Student: What surface does this nanobody cover on its target, a MoaD/ThiS family protein from a Candidatus Bathyarchaeota archaeon?

The target sequence is MLRVKVVLFGHLREAVGCKELEIENLNITQVNDVIDFLKNKFPNFKEILGKLAPGEAIAILVNNKVALKNAELKNGDEVVLIPPISGG

The starting nanobody is QVQLVESGGGPVEAGGSLRLSCAASGRTSSIDSMAWFRQAPGKEREFLSVLLFKIRASSIADSVKGRFTMSRDPAKITVYLQMNGLKPEDTAVYYCAASSSEEVPSPSRVRYYSDWGQGTQVTVSS

Structure prediction before any mutation:
Amino acid sequence: MLRVKVVLFGHLREAVGCKELEIENLNITQVNDVIDFLKNKFPNFKEILGKLAPGEAIAILVNNKVALKNAELKNGDEVVLIPPISGG
Amino acid sequence: QVQLVESGGGPVEAGGSLRLSCAASGRTSSIDSMAWFRQAPGKEREFLSVLLFKIRASSIADSVKGRFTMSRDPAKITVYLQMNGLKPEDTAVYYCAASSSEEVPSPSRVRYYSDWGQGTQVTVSS
């Protein structure tokens, strides 16, 4: 059972309706799995990601270090998701 | 139709602990989440913690992180709020709330929750 903490900023926080979530899920192994989990459970989160302009991406930190969507996650990791800044 | 009954409130000295309980009854199979809020005199209801049962996720407010812990009884629809290191500013009416999957999820917002208990008073003296 992988347990990860997800911290949300900006309108991603508004879309999920809370500042952070702790998620326990056997099928989460990468940052992409967290993003897909959130898209499937939070319609407004899915909408925001679907409206990103070409070349726009959310910023990702894993344990306070910049990461890619395919970064592997370990039990207890913290994933921070930050929307694109300004002019998006 | 879900009925929520809070218990475990009361007076407590600063630094002390209390454990609140919220028992759900009625159509409990439809419950998707349960949460704790509190309301101090003259203030709006403040989100404290939520368990999202279906998706196995949880959240706790920064103001109480490290001092309060939410848990559930796996055998029945009962949630608990363990409150440690209580301070006078924790004095409030504490509410249990529940929501079904019919609502757009917004765990920290009062409007997300369709069912509420009557509340239990916690009074922390210095």
């Amino acid at each position: 059972m992988l347990r990860v903490k997800v911290v949300l900023f900006g309108h991603l926080r508004e879309a999920v309706g809370c500042k952070e979530l702790e998620i326990e899920n056997l099928n989460i192994t990468q940052v992409n799995d967290v993003i897909d989990f959130l898209k499937n459970k939070f319609p407004n989160f899915k909408e925001i990601l679907g409206k990103l302009a070409p070349g726009e991406a959310i910023a990702i930190l894993v344990n306070n270090k910049v990461a890619l969507k395919n970064a592997e996650l370990k039990n207890g990791d913290e994933v921070v998701l930050i929307p694109p800044i300004s002019g998006g | 139709q879900v009925q929520l009954v809070e218990s475990g409130g009361g007076p407590v000295e600063a630094g002390g602990s209390l454990r609140l309980s919220c028992a759900a009854s009625g159509r409990t199979s439809s419950i998707d989440s349960m949460a704790w809020f509190r309301q101090a005199p003259g203030k709006e209801r403040e989100f404290l913690s939520v368990l999202l049962f279906k998706i196995r996720a949880s959240s706790i407010a920064d103001s109480v992180k490290g001092r309060f812990t939410m848990s559930r009884d796996p055998a029945k629809i009962t949630v608990y709020l363990q409150m440690n290191g209580l301070k006078p500013e924790d004095t409030a009416v504490y509410y249990c709330a529940a929501s079904s999957s019919e609502e757009v999820p917004s765990p920290s917002r009062v409007r997300y929750y369709s069912d509420w208990g009557q509340g239990t008073q916690v009074t922390v003296s210095s």

Tutor: It covers a strand, the loop before it and nearby helical residues. Numbering each chain sequentially, without an antibody scheme, binder R56 and S58 in CDR2 pair backbones with target E24 and E22. Binder I55 rests against target F37, K41 and F42, while CDR3 meets the loop at target G17. Every structure and outcome here is computed, with no laboratory measurement behind it.

Student: Is the S106N mutant predicted to bind better than the starting design?

Tutor: No, it's predicted to be poorer. Binder S106 in CDR3 only grazes target V16 and G17, and with asparagine the binder has no reliable placement. A larger side chain may crowd that loop.

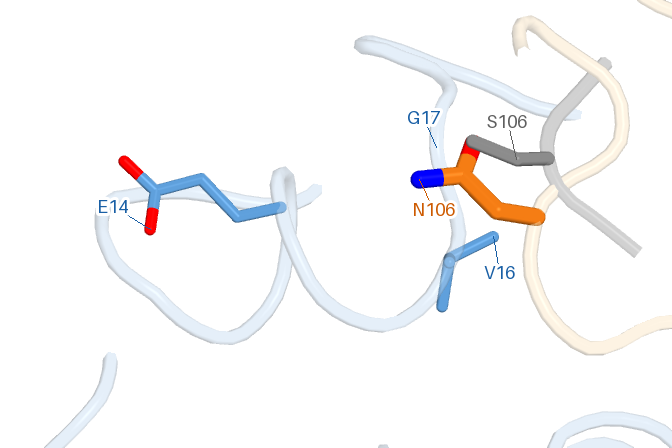
Binder mutation S106N beside target E14, V16 and G17, with the old side chain gray, the new one orange and the target's residues blue. Dashes in these pictures mark polar contacts in a single prediction; a bond that most other predictions lack is treated as absent in the text.

Student: Is D32N expected to bind the target worse?

Tutor: Yes, worse. Neither aspartate nor asparagine at this CDR1 position keeps a steady hold on the target, so the contacts don't explain the loss.

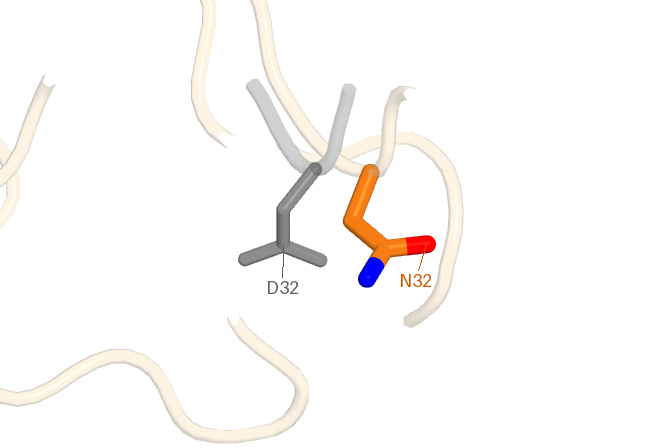
Binder mutation D32N, with no target residue near enough to draw.

Student: Would K54D, E103Q and V104I together count as affinity-maturing?

Tutor: Yes, predicted affinity rises, and this mutant becomes the current lead. None of the old residues has a stable target contact. Now D54 in CDR2 forms a salt bridge with target K41. In CDR3, I104 brushes target P43 and Q103 makes no lasting contact. Elsewhere, binder R56 loses its salt bridge to target E24, and binder D62 no longer sits near the like-charged target E20. Placing an acid opposite a lysine plausibly helps, but this mutant alone can't apportion credit.

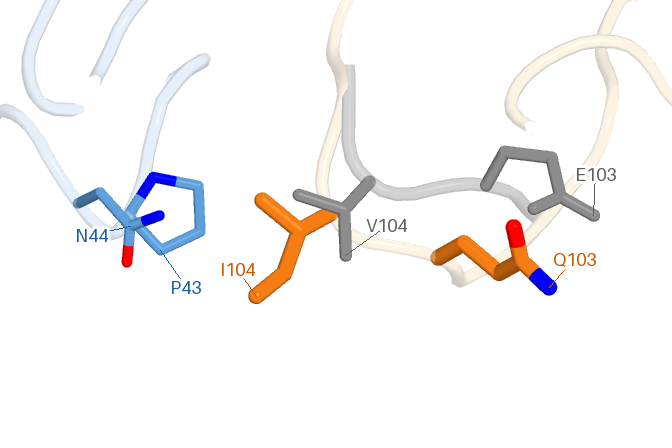
Binder mutations V104I and E103Q with target P43 and N44.

Student: Does Y112N make a better binder than the current lead?

Tutor: No, the prediction is poorer. Neither residue at this CDR3 position touches the target consistently, and binder R56 and I104 even gain contacts with target M1 and K41, respectively. The contacts leave the decline unexplained, though tyrosine may support the loop's shape.

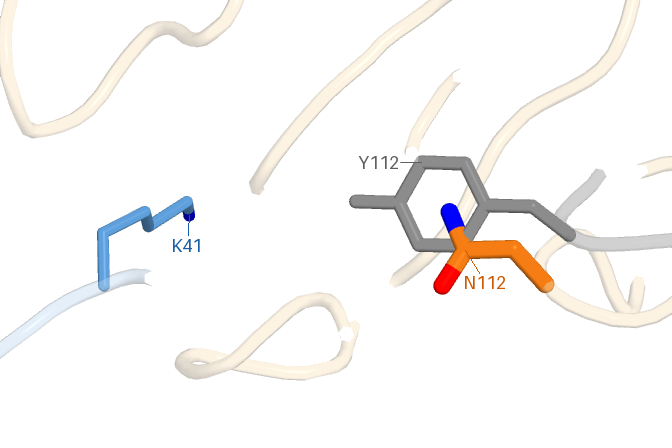
Binder mutation Y112N with target K41.

Student: Will S59K bind worse?

Tutor: Yes, far worse by prediction. Binder S59 in CDR2 nestles against target C18 and hydrogen-bonds to the backbone of target E20. With lysine, no convincing complex emerges. Its long side chain probably can't fit where a small hydroxyl meets the strand.

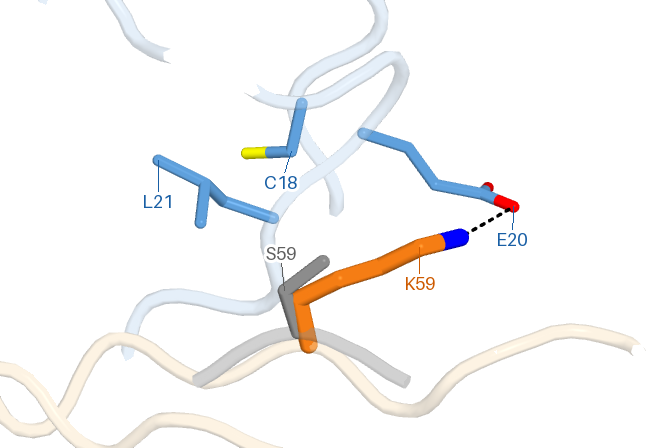
Binder mutation S59K with target C18, E20 and L21.

Student: Do L52T, I55L and I104V together mature affinity?

Tutor: No, they sharply erode predicted affinity. In the current lead, binder L52 in CDR2 lies against target K41 and F42, I55 against K41, and I104 lightly against P43. The mutant has no dependable binding position. Shrinking or reshaping these hydrophobic side chains may loosen the fit, but no single mutation can be blamed.

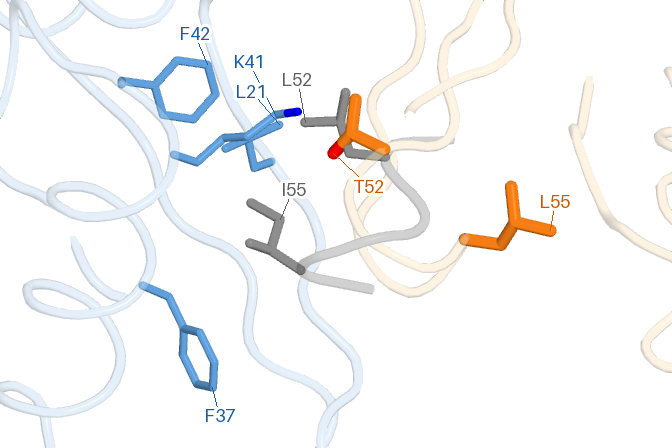
Binder mutations I55L and L52T, overlaid on the earlier design's pose, with target L21, F37, K41 and F42.

Student: Is the P105L version a better binder?

Tutor: No, it's modelled as much poorer. Binder P105 in CDR3 skims target A15, V16, F42 and P43, whereas leucine holds none of them steadily. Binder S106 gains contact with target G17, and Y112 a hydrogen bond to target K41, without making up the loss. Proline's rigid ring may set the loop's course.

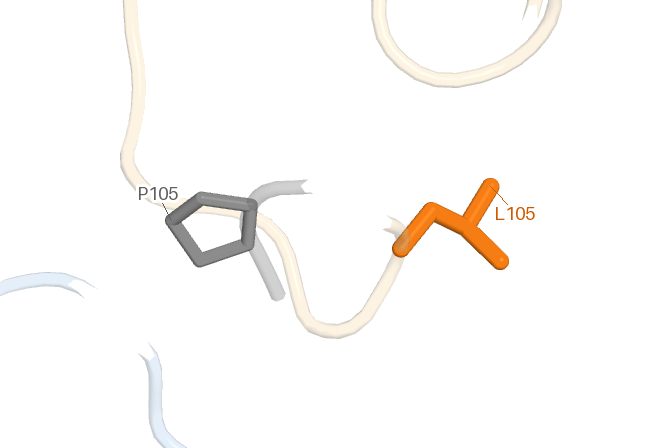
Binder mutation P105L, with the old binder overlaid on the new pose and no target residue near enough to draw.

Student: Is I55R going to weaken binding?

Tutor: Yes, greatly, in the prediction. Binder I55 leans on target K41, and with arginine the binder finds no settled position. A long, positive side chain probably suits neither that lysine nor the phenylalanines nearby.

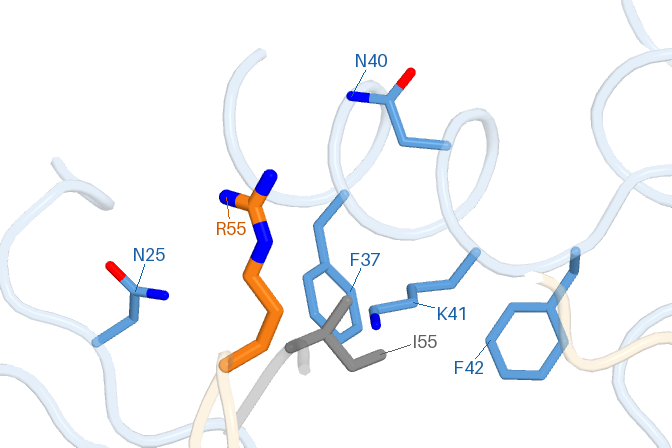
Binder mutation I55R with target N25, F37, N40, K41 and F42.

Student: Would L52M, D54E and S108A raise affinity?

Tutor: No, computed affinity drops steeply, and the docking becomes uncertain. The mutations alter binder L52's fit against target K41 and F42, lengthen the acid that pairs with K41, and remove the hydroxyl from S108, a CDR3 residue hydrogen-bonded to target G17's backbone. Each looks mild, and any could be responsible.

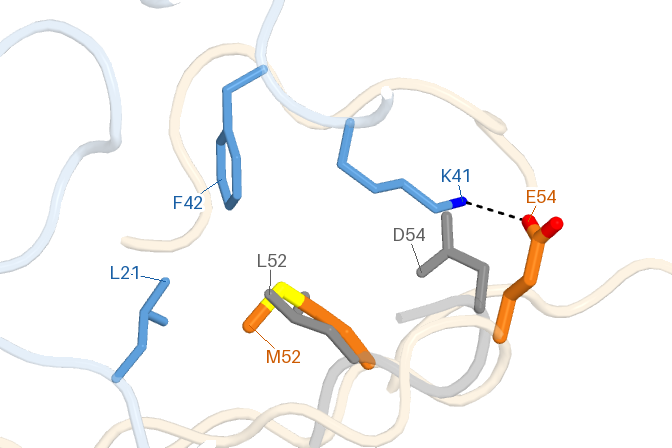
Binder mutations L52M and D54E with target L21, K41 and F42.

Student: Do R56E, S59T and P105V improve on the current lead?

Tutor: No, the predicted binder is far poorer. Binder R56 pairs backbones with target E24, S59 bonds to target E20, and P105 lightly meets the patch around target F42. None of this is reliably modelled in the mutant. Glutamate might repel E24, and threonine might crowd the strand, but the effects can't be separated.

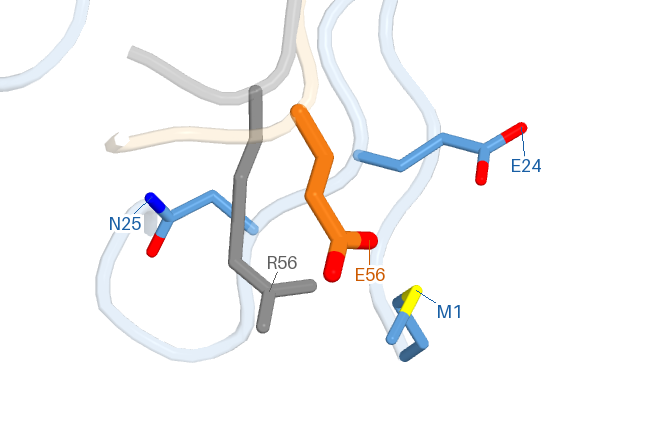
Binder mutation R56E with target M1, E24 and N25.

Student: Does D54K bind worse?

Tutor: Yes, it's predicted to be far worse. Restoring the original lysine replaces the salt-bridge partner of target K41 with a like charge, and no trustworthy complex remains. This isolates binder position 54 and suggests that aspartate matters in the earlier triple mutant.

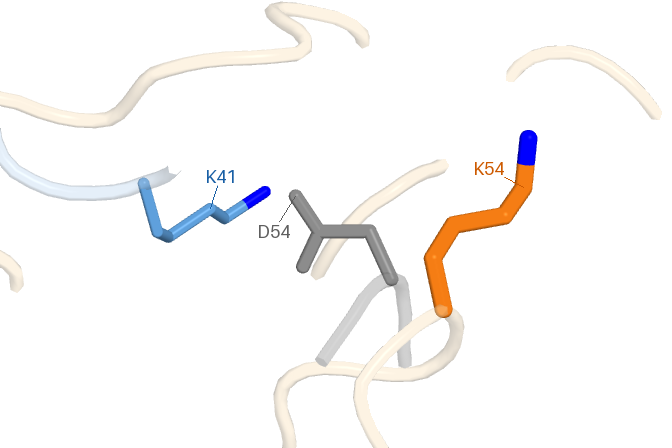
Binder mutation D54K with target K41.

Student: Are D32Y, A57Y and P107S affinity-maturing as a set?

Tutor: No, expected affinity falls a long way. In the current lead, binder D32 grazes target K41, A57 in CDR2 sits against target I23, and P107 in CDR3 against target G17 and F42. The mutant can't be placed with confidence. Tyrosine may be too bulky beside the strand, and serine offers little hydrophobic surface, though neither is tested alone.

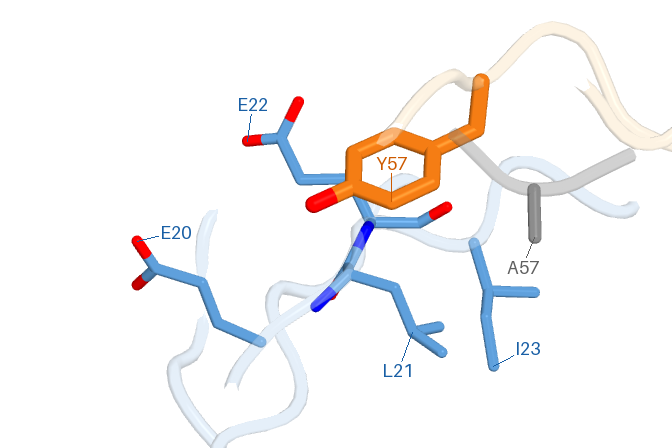
Binder mutation A57Y with target E20, L21, E22 and I23.

Student: Is the mutant with D32E, D54A and S59N the better binder?

Tutor: No, it's computed to be much poorer, with no clear binding mode. Binder D32 has only a glancing contact with target K41, but alanine at 54 can't form the salt bridge, and asparagine enlarges position 59 beside target C18 and E20. Either of those could be costly.

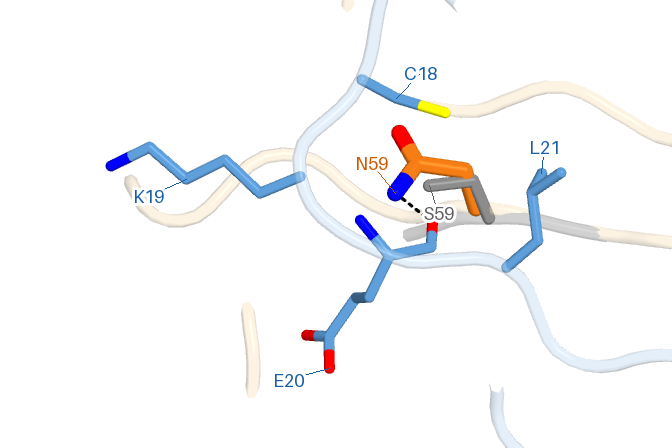
Binder mutation S59N with target C18, K19, E20 and L21.

Student: Will R56L, S58D and S59V bind worse?

Tutor: Yes, the prediction is far worse. These binder positions hydrogen-bond to the backbone of target E24, E22 and E20, respectively, and the mutant has no secure placement. Aspartate adds negative charge beside an acidic strand, and valine lacks serine's hydroxyl. Both are plausible causes, although the mutations come together.

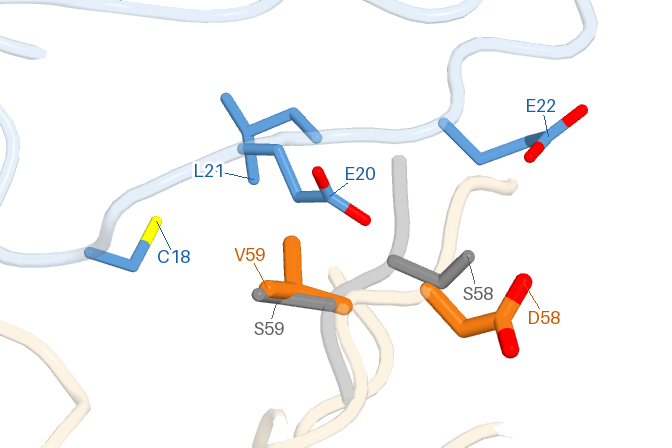
Binder mutations S59V and S58D, overlaid on the earlier design's pose, with target C18, E20, L21 and E22.

Student: Would S108P mature affinity?

Tutor: No, it severely erodes predicted affinity. Binder S108 hydrogen-bonds to the backbone of target G17, and with proline the complex is unresolved. Proline has neither a hydroxyl nor a backbone NH to donate, which probably explains it.

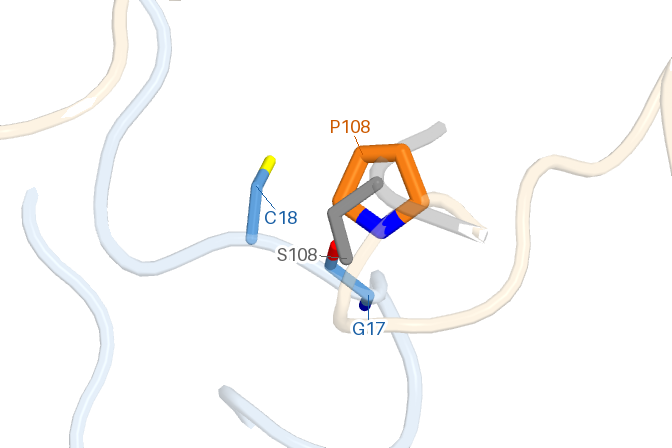
Binder mutation S108P, overlaid on the earlier design's pose, with target G17 and C18.

Student: Is the P107V version better than the current lead?

Tutor: Yes, it's predicted to be far better, and it becomes the current lead. Valine keeps proline's contacts with target G17 and F42, adds target C18, and makes a backbone hydrogen bond with target V16. Binder S108 also settles against G17. Valine probably helps by freeing a backbone NH while staying compact and hydrophobic. Serine supplies that NH too, but lacks the nonpolar bulk and appears only alongside other mutations.

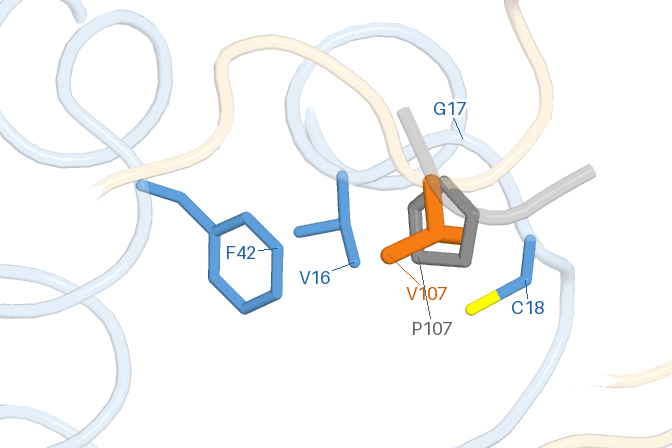
Binder mutation P107V with target V16, G17, C18 and F42.

Student: Is Q103E going to bind worse?

Tutor: No, about equally in the prediction, so Q103 stays. In the current lead, binder Q103 hydrogen-bonds to target N40's backbone and touches target K41 and P43. Glutamate keeps only P43, while binder I104 gains contact with K41. That may compensate, or the glutamine's contacts may contribute little.

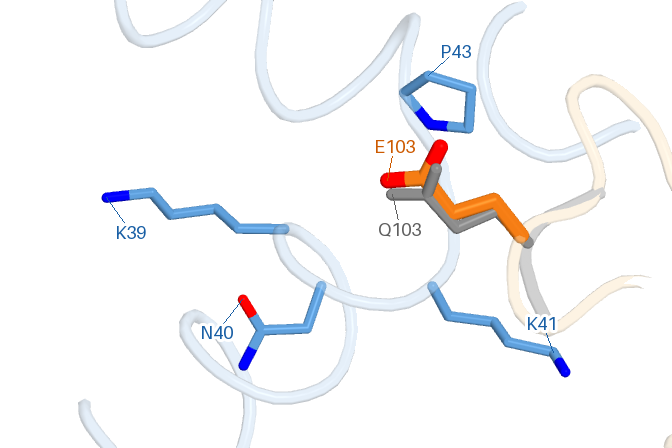
Binder mutation Q103E with target K39, N40, K41 and P43.

Student: Which design is best overall?

Tutor: The one carrying K54D, E103Q, V104I and P107V. It has a confidently modelled interface and is predicted to bind far better than the start.

Its sequence is QVQLVESGGGPVEAGGSLRLSCAASGRTSSIDSMAWFRQAPGKEREFLSVLLFDIRASSIADSVKGRFTMSRDPAKITVYLQMNGLKPEDTAVYYCAASSSEQIPSVSRVRYYSDWGQGTQVTVSS

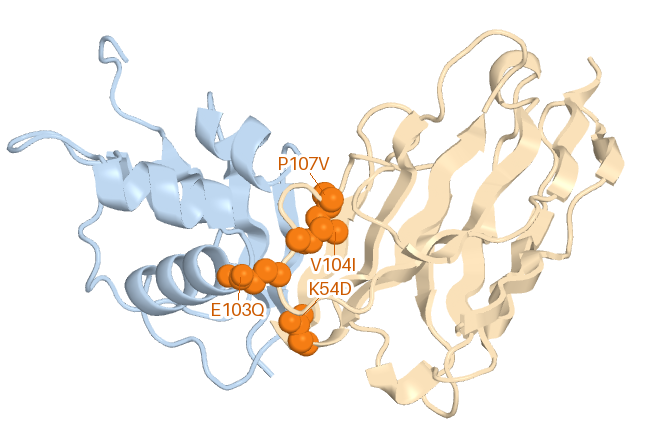
The whole final complex, with the target pale blue, the binder pale orange and side chains that differ from the start as orange spheres.

Student: What does this target want from a binder?

Tutor: Along the target strand, the predictions favor backbone pairing from binder positions 56 and 58, with small residues at 57 and 59. Every mutant replacing S59 fares much worse, though only lysine is tested alone. Framework D62 and K65 add salt bridges to target K19 and E20.

Around target K41, they favor aspartate at binder 54, with hydrophobic L52 and I55 alongside. Binder I104 bonds to K41's backbone and covers target F42, while 103 accepts glutamine or glutamate. At the target's V16 to C18 loop, they favor valine at binder 107 and a hydrogen-bond donor such as serine at 108.

They disfavor positive charge at binder 54 or 55, bulk at 59 and proline at 108. They also favor keeping D32, P105, S106 and Y112, where single mutations lower predicted binding even though these residues touch the target little or not at all.